# Shaping an antibody interface against superoxide dismutase

The target is a superoxide dismutase from Alphaproteobacteria: MKVFVIATRNPNKPAEDFAPLMDPEADYALKLYKDGFIREIYSRTDGKGALCVVESENESSALEKLSELPLAKAGLLSFEVYGTSAYRGMIRGI

The starting binder is an antibody Fv: VH: QITLKESGPTLVKPTQTLTLTCTVSGFSLDDYSVHWIRQPPGKALEWLGVIYSGNIKVYNAAFMSRLTITKDNSKNQVVLTMNNMDPVDTATYYCARRIKDSIALAYWGQGTLVTVSS VL: DIQMTQSPSSLSASVGDRVTITCKASQDIDKNLAWYQQKPGKAPKLLIYDASKRATGVPDRFSGSGYGTDFTFTISSLQPEDIATYFCQQYYGKTRTFGQGTKLEIK

A model of the two together, with the target as the first chain:
Amino acid sequence: MKVFVIATRNPNKPAEDFAPLMDPEADYALKLYKDGFIREIYSRTDGKGALCVVESENESSALEKLSELPLAKAGLLSFEVYGTSAYRGMIRGI
Amino acid sequence: QITLKESGPTLVKPTQTLTLTCTVSGFSLDDYSVHWIRQPPGKALEWLGVIYSGNIKVYNAAFMSRLTITKDNSKNQVVLTMNNMDPVDTATYYCARRIKDSIALAYWGQGTLVTVSS
Amino acid sequence: DIQMTQSPSSLSASVGDRVTITCKASQDIDKNLAWYQQKPGKAPKLLIYDASKRATGVPDRFSGSGYGTDFTFTISSLQPEDIATYFCQQYYGKTRTFGQGTKLEIK
């Protein structure tokens, strides 16, 4: 299943809480990319976090993996997740 | 050895707030999510919510207006808070953890019966 | 919410019988389904996960099958210790839903 993820930094936390975790966060995201969990990842233009596409069995399994991120463990990151299936309009008649 | 144990009051008056504690052993709350489930006497299991290792929370929509799940990793404790208790909230309350290689719930506490009455 | 409907709600069978319980999901949940056994006064015990995988220590007489919306749980040869209520649970989305349960009794 492709799961679309909107990651948002906690707006109520000061920048000094994020600073020491930014490099560990990037390293772990790269690990999740190399492991085949993160398939695409982008910084949001509003500066509030990231948007990614992940491969998972279900939305809950995606949240289990996303919860491993250093910013998530520190309570500095939240997620909206949207599980998907094949779009009928693109696969009808194949 | 993986264990979970629910503790807290067994009798609560209507409108009061219930606070239950799940104490875990044999695993870290940094590594595993913990779920809360309840079962009214003679009825089906009801999933209440989950707190993930990254402190992310998801609640059952039917309860989310009065339900809070928190944790303290250093104390190995997950806390359920449910406001505005009613006699229909009388149930056995369980905490549970997933199996290692899936998200099915393999490890359960023994449960604690909470009675809500005047 | 994804609704889970179990059939039958209660069942009586003899030792050695083959027992079949079904769960129907209100939408496609792929293989995101577990089966639990609950004996009176006890917490649920996980038997089957991901529709067909037996949990560690679960006897071979317990099996599960299905995908999509229709799932089956089978006890191949009923034993006296199998008296319990059996529940399915879906975990396709962010939330979880249990079936209403099936009470299994020995004749």
């Amino acid at each position: 299943m492709k799961v679309f993820v909107i990651a948002t930094r906690n707006p109520n936390k000061p920048a000094e809480d994020f600073a020491p975790l930014m490099d560990p966060e990037a390293d772990y995201a790269l690990k999740l990319y190399k492991d085949g969990f993160i398939r695409e990842i982008y910084s949001r233009t509003d500066g509030k976090g990231a948007l990614c596409v992940v491969e998972s069995e279900n939305e809950s399994s995606a949240l289990e993996k996303l919860s491993e991120l250093p910013l998530a463990k520190a309570g500095l990151l939240s997620f909206e997740v949207y599980g998907t299936s094949a779009y009928r309009g693109m696969i009808r008649g194949i | 050895q993986i264990t979970l144990k629910e503790s807290g009051p067994t009798l609560v008056k209507p409108t009061q707030t219930l606070t239950l504690t799940c104490t875990v052993s044999g695993f870290s709350l940094d590594d595993y999510s913990v779920h809360w489930i309840r079962q009214p006497p003679g009825k089906a299991l009801e999933w209440l919510g989950v707190i993930y290792s990254g402190n992310i929370k998801v609640y059952n929509a039917a309860f989310m207006s009065r339900l809070t799940i928190t944790k303290d990793n250093s104390k190995n404790q997950v806390v359920l808070t449910m406001n505005n208790m009613d006699p229909v909230d009388t149930a056995t309350y369980y905490c549970a953890r997933r199996i290692k290689d899936s998200i099915a719930l393999a490890y359960w506490g023994q449960g604690t019966l909470v009675t809500v009455s005047s | 919410d994804i609704q889970m409907t179990q059939s039958p709600s209660s069942l009586s069978a003899s030792v050695g019988d083959r027992v079949t319980i079904t769960c129907k999901a209100s939408q496609d949940i792929d293989k995101n389904l577990a089966w639990y056994q609950q004996k009176p006064g006890k917490a649920p015990k996980l038997l089957i996960y991901d529709a067909s995988k037996r949990a560690t220590g679960v006897p071979d007489r317990f099996s599960g099958s299905g995908y999509g919306t229709d799932f089956t749980f089978t006890i191949s040869s009923l034993q006296p210790e199998d008296i319990a209520t059996y529940f399915c649970q879906q975990y396709y989305g962010k939330t979880r839903t249990f079936g209403q349960g099936t009470k299994l009794e020995i004749k």

The site centers on a helical stretch of the target from E59 to K73, flanked by loop residues E57, N58 and G75 and strand residues M1, F79 and V81. Binder residues are marked heavy or light, and unmarked residues belong to the target. Numbering runs sequentially along each chain. All structures and outcomes here are computed, not measured.

## The heavy CDR2 loop

What happens with heavy Y to E at position 52 and heavy I to Y at position 56? In the starting design, the tyrosine rests against L63 and E64, and the isoleucine against S67 and F79.

The pair is predicted to diminish binding sharply, so the start remains the current lead. No reliable pose emerges. A negative charge near E64 or crowding near F79 could be responsible.

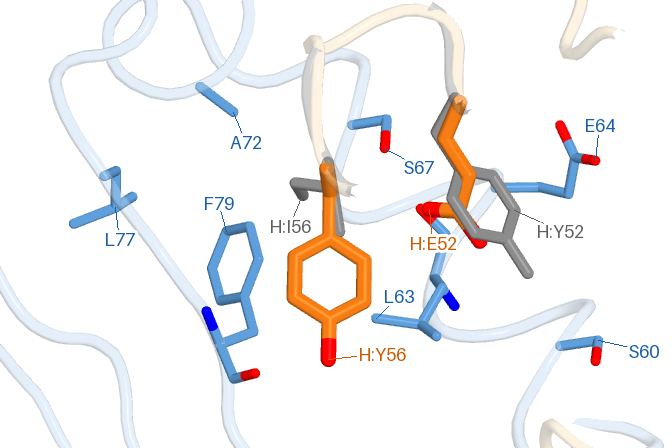
Heavy Y to E at position 52 and I to Y at position 56 are overlaid on the earlier pose, with old side chains gray, new ones orange, and target residues including L63, E64 and F79 blue. These views use one predicted model apiece and draw its polar contacts as dashes; the discussion ignores those that don't recur across predictions.

How does heavy N to W at position 55 fare? The asparagine only grazes A72.

This replacement is predicted to boost binding greatly and is carried forward. The tryptophan hydrogen-bonds to the K73 backbone and lies against G75, probably reaching surface that the shorter side chain cannot cover. Elsewhere, changes include a new salt bridge from light K31 to E57 and a lost bond from heavy D30 to K73.

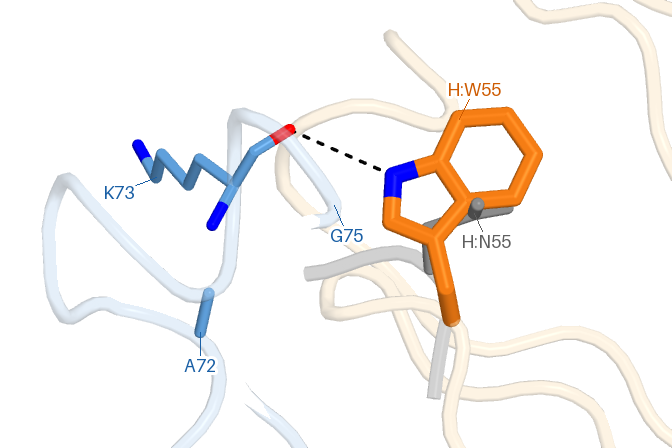
Heavy N to W at position 55 is shown beside A72, K73 and G75.

## The CDR3 loops and light CDR1

What follows from heavy I to V at position 103 with light K to S at position 94? The isoleucine touches S61, while the lysine lies against E59 and V81 and bonds to the V81 backbone.

The variant is predicted to be harmless but no improvement, and is set aside. Valine touches both S60 and S61, whereas serine hardly reaches E59. The effects may be small or may cancel.

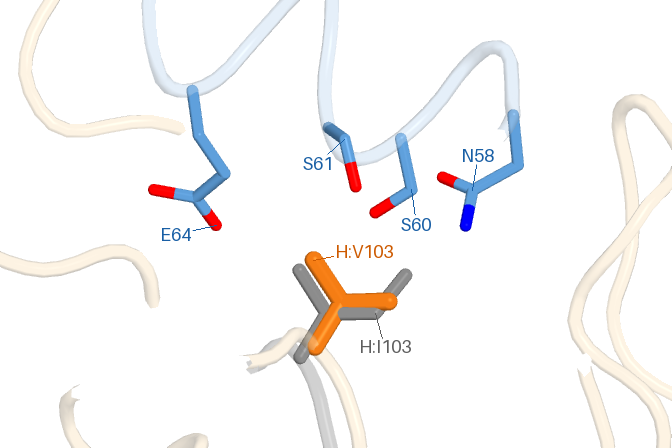
Heavy I to V at position 103 appears with N58, S60, S61 and E64.

What if heavy I to V at position 103 comes instead with light G to Y at position 93? The isoleucine contacts S61, and the glycine backbone bonds to S60.

This combination is computed to be favorable and becomes the current lead. Valine again touches S60 and S61, and tyrosine keeps the backbone bond. The backbones of light Y92 and light K94 gain bonds to E59, although the lysine loses its earlier contacts. The loop may settle better against the helix, but neither replacement is tested alone.

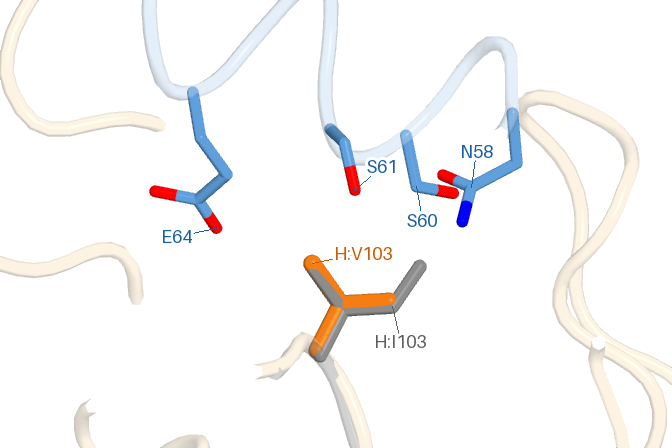
Heavy I to V at position 103 is drawn near S60, S61 and E64.

What is the effect of heavy R to N at position 98 plus light N to S at position 32? The arginine forms a salt bridge with E64. Light N32 bonds to the E57 backbone and to N58, which it also lies against.

Predicted binding is about level, and the current lead stays. Heavy N98 scarcely meets E64, but light S32 still bonds to N58. New bonds to S60 from light Y91 and light R96 may offset the lost salt bridge.

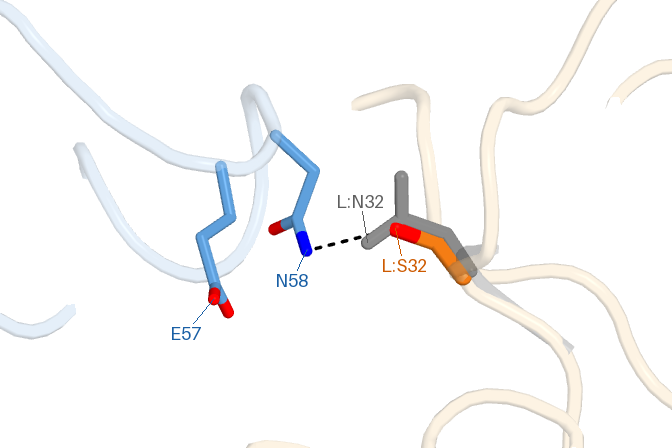
Light N to S at position 32 is shown with E57 and N58.

And light N to V at position 32, on its own? This replaces the same asparagine that bonds to E57 and N58.

The replacement is predicted to be very harmful and is dropped. Valine still touches N58 but makes neither hydrogen bond. Since serine is tolerated in the previous variant, this position probably needs a polar group.

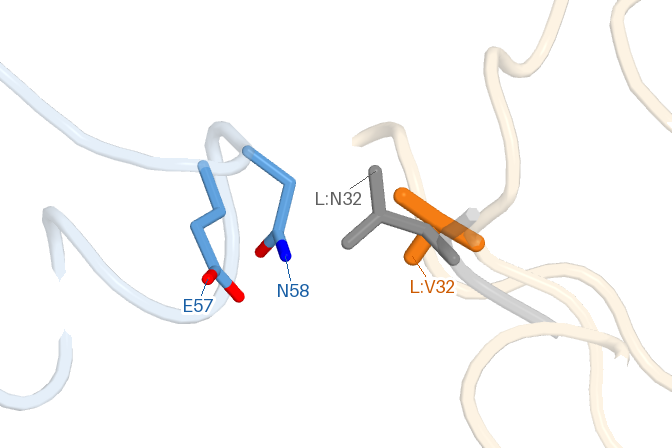
Light N to V at position 32 sits beside E57 and N58.

How do light Y to H at position 92 and light K to D at position 94 compare with the current lead? The tyrosine leans on M1, and both residues bond to E59 through their backbones.

Together they are computed to be strongly unfavorable, and neither is kept. Those contacts survive, but the aspartate brings a negative charge close to E59. Repulsion is a plausible cause, though the histidine may contribute.

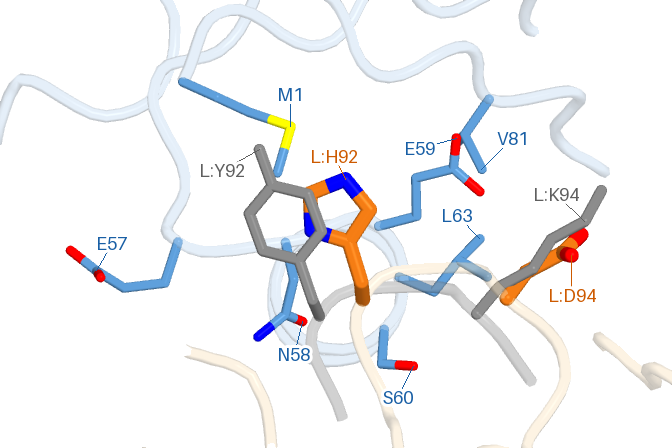
Light Y to H at position 92 and K to D at position 94 appear with M1, E59 and V81.

What comes of heavy V to H at position 103 with light Y to N at position 93? The valine contacts S60 and S61, and the tyrosine backbone bonds to S60.

This variant is predicted to diminish binding greatly and is discarded. Histidine adds hydrogen bonds to S61, and asparagine keeps the bond to S60. However, light N32 loses contacts with E57 and N58, and light Y92 loses its bond to E59. Either replacement may unsettle the neighboring light loops.

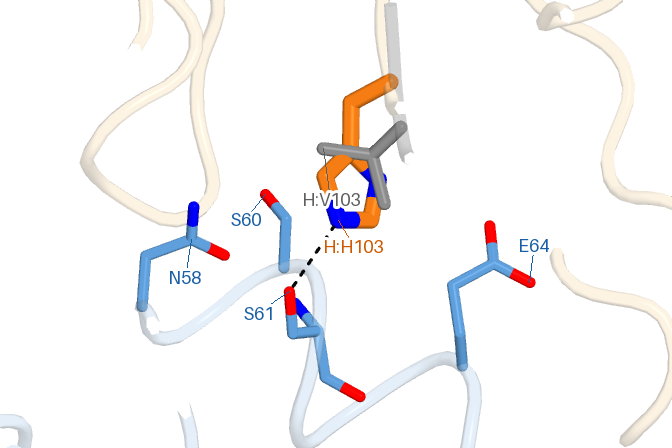
Heavy V to H at position 103 is drawn with N58, S60, S61 and E64.

What about light Y to N at position 92 and light Y to R at position 93? The first tyrosine touches M1, and their backbones bond to E59 and S60 respectively.

The pair is computed to be roughly neutral, leaving the current lead in place. The M1 contact disappears, and arginine forms a salt bridge with E59. Both backbone bonds persist, and they may matter more than the aromatic rings.

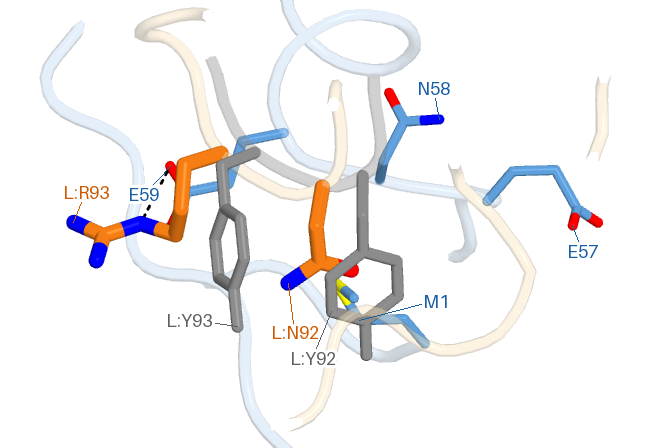
Light Y to N at position 92 and Y to R at position 93 are shown near M1 and E59.

## Around target E64 and the E57 loop

How does the interface respond to heavy S to Y at position 33? The serine hydrogen-bonds to E64.

The replacement is predicted to be harmless, with no gain, and is not adopted. Tyrosine lies against E64 instead. Heavy W55 gains contact with N10 and L77, while it and heavy D31 lose polar links to K73, suggesting an even trade.

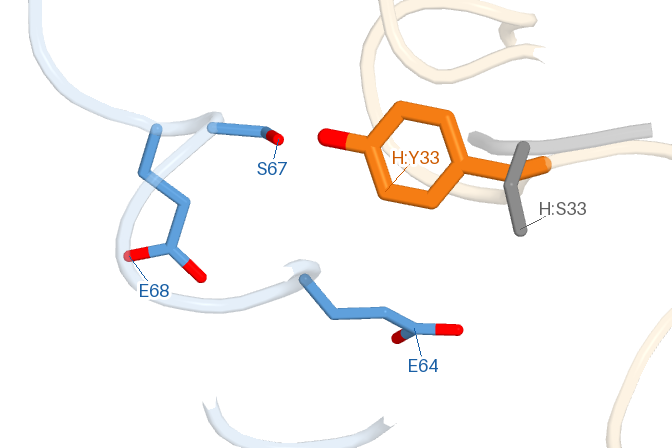
Heavy S to Y at position 33 appears beside E64, S67 and E68.

What if heavy S to Y at position 33 is joined by light Y to L at position 91? The serine bonds to E64, while light Y91 only brushes N58 and S60.

The combination is computed to be highly unfavorable and is dropped. It yields no dependable pose, so contacts cannot explain the result. The leucine, or the two replacements together, may disturb loop shape.

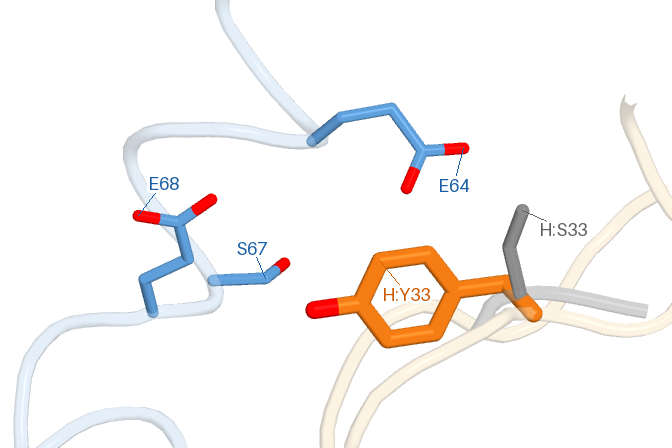
Heavy S to Y at position 33 is overlaid on the earlier pose near E64, S67 and E68.

What results from heavy Y to T at position 52 and light D to S at position 30? The tyrosine rests on L63 and E64, and the aspartate sits near E57, which is also negative.

This variant is predicted to be helpful and becomes the current lead. Threonine bonds to S67, serine to E57, and light R96 to S60. Relief of repulsion and the added bonds probably contribute, though the two replacements cannot be credited separately.

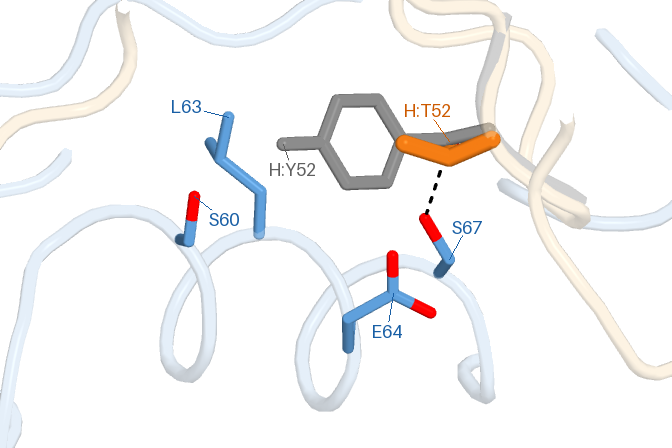
Heavy Y to T at position 52 is shown with L63, E64 and S67.

## Around target S67 and N58

How do heavy T to H at position 52 and heavy G to L at position 54 fare? Both old residues bond to S67, the glycine through its backbone.

They are predicted to be severely harmful and are not kept. The binder cannot be placed with confidence. Larger side chains may crowd the helix, or the turn may need glycine's flexibility.

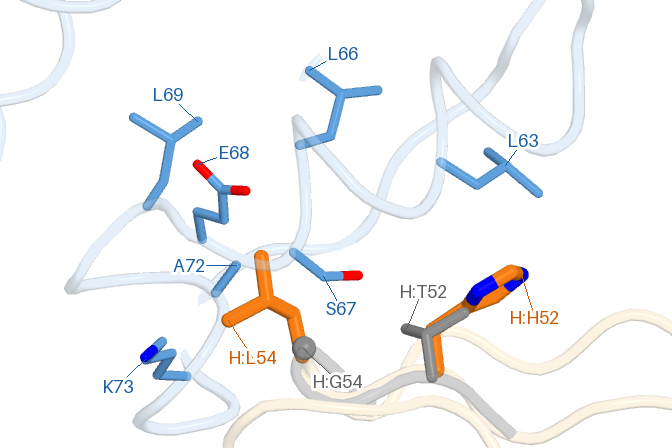
Heavy T to H at position 52 and G to L at position 54 are laid onto the earlier pose near L63, S67 and A72.

What does light N to K at position 32 do? In the current lead, the asparagine nestles against E57 and N58 and bonds to both.

Lysine is predicted to diminish binding steeply, so asparagine stays. There is no trustworthy pose to inspect. Although its charge complements E57, lysine may be too long for this space.

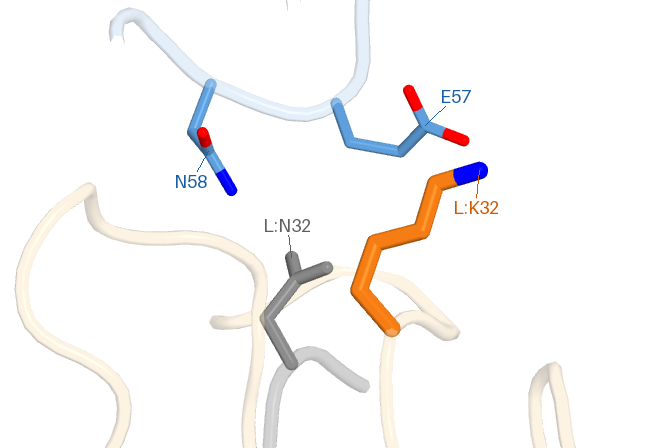
Light N to K at position 32 is drawn beside E57 and N58.

And heavy G to W at position 54 together with light N to K at position 32? The glycine backbone bonds to S67, and the asparagine to E57 and N58.

This pair is computed to be strongly unfavorable and is set aside, again without a reliable pose. The lysine alone does similar damage, so the effect of tryptophan remains unknown.

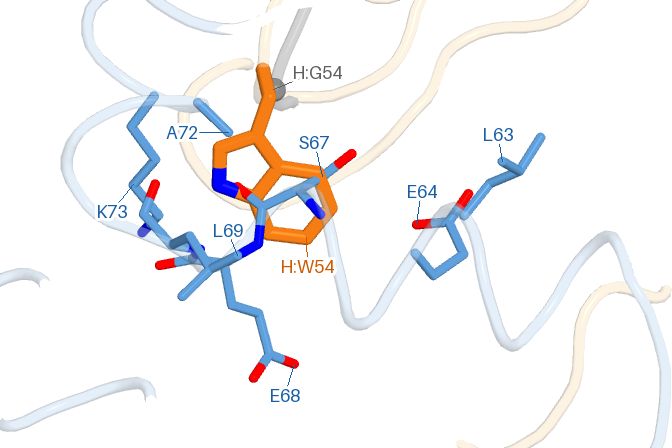
Heavy G to W at position 54 is overlaid on the earlier pose with S67, A72 and K73.

What happens with light Y to S at position 91? The tyrosine makes only glancing contact with N58 and S60.

Predicted binding is essentially unchanged, and the current lead stands. Serine skims the same residues, suggesting that the ring is dispensable in this setting.

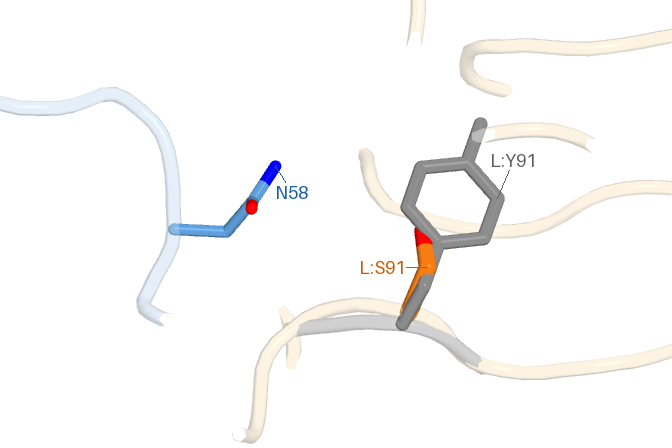
Light Y to S at position 91 appears next to N58.

## The whole interface

The best design overall is: VH: QITLKESGPTLVKPTQTLTLTCTVSGFSLDDYSVHWIRQPPGKALEWLGVITSGWIKVYNAAFMSRLTITKDNSKNQVVLTMNNMDPVDTATYYCARRIKDSVALAYWGQGTLVTVSS VL: DIQMTQSPSSLSASVGDRVTITCKASQDISKNLAWYQQKPGKAPKLLIYDASKRATGVPDRFSGSGYGTDFTFTISSLQPEDIATYFCQQYYYKTRTFGQGTKLEIK

It carries heavy T52, W55 and V103, and light S30 and Y93. Together these replacements are predicted to boost binding greatly over the start, with a confidently modelled interface.

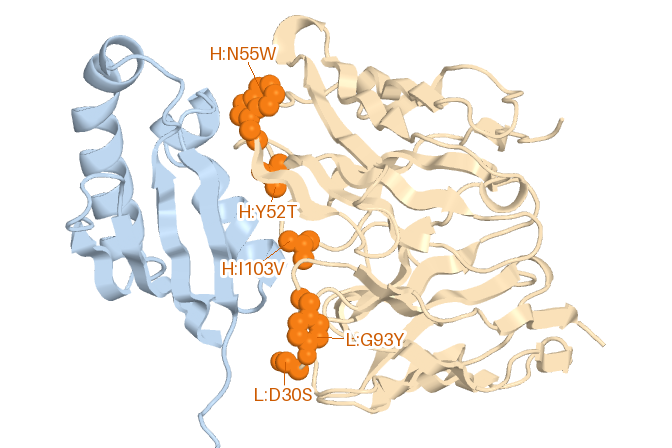
The final complex shows the target in pale blue, the binder in pale orange, and side chains that differ from the start as orange spheres.

On the heavy chain, the predictions favor a large aromatic at position 55 to reach K73 and G75. The best design also places compact heavy T52 and G54 by S67, hydrophobic heavy I56 against L63 and F79, and heavy V103 over S60 and S61. Heavy D31 pairs with K73, and heavy S33 and R98 engage E64, though variants that trade away these links hold level.

On the light chain, the predictions favor a small hydrogen-bonding side chain at position 32, avoiding valine and lysine. They also favor designs with a neutral polar residue at light position 30 and backbone bonds from light positions 92 and 94 to E59. Paired replacements argue, less conclusively, against acidic side chains near E57, E59 or E64, and against bulk at heavy position 54 or histidine at heavy position 103.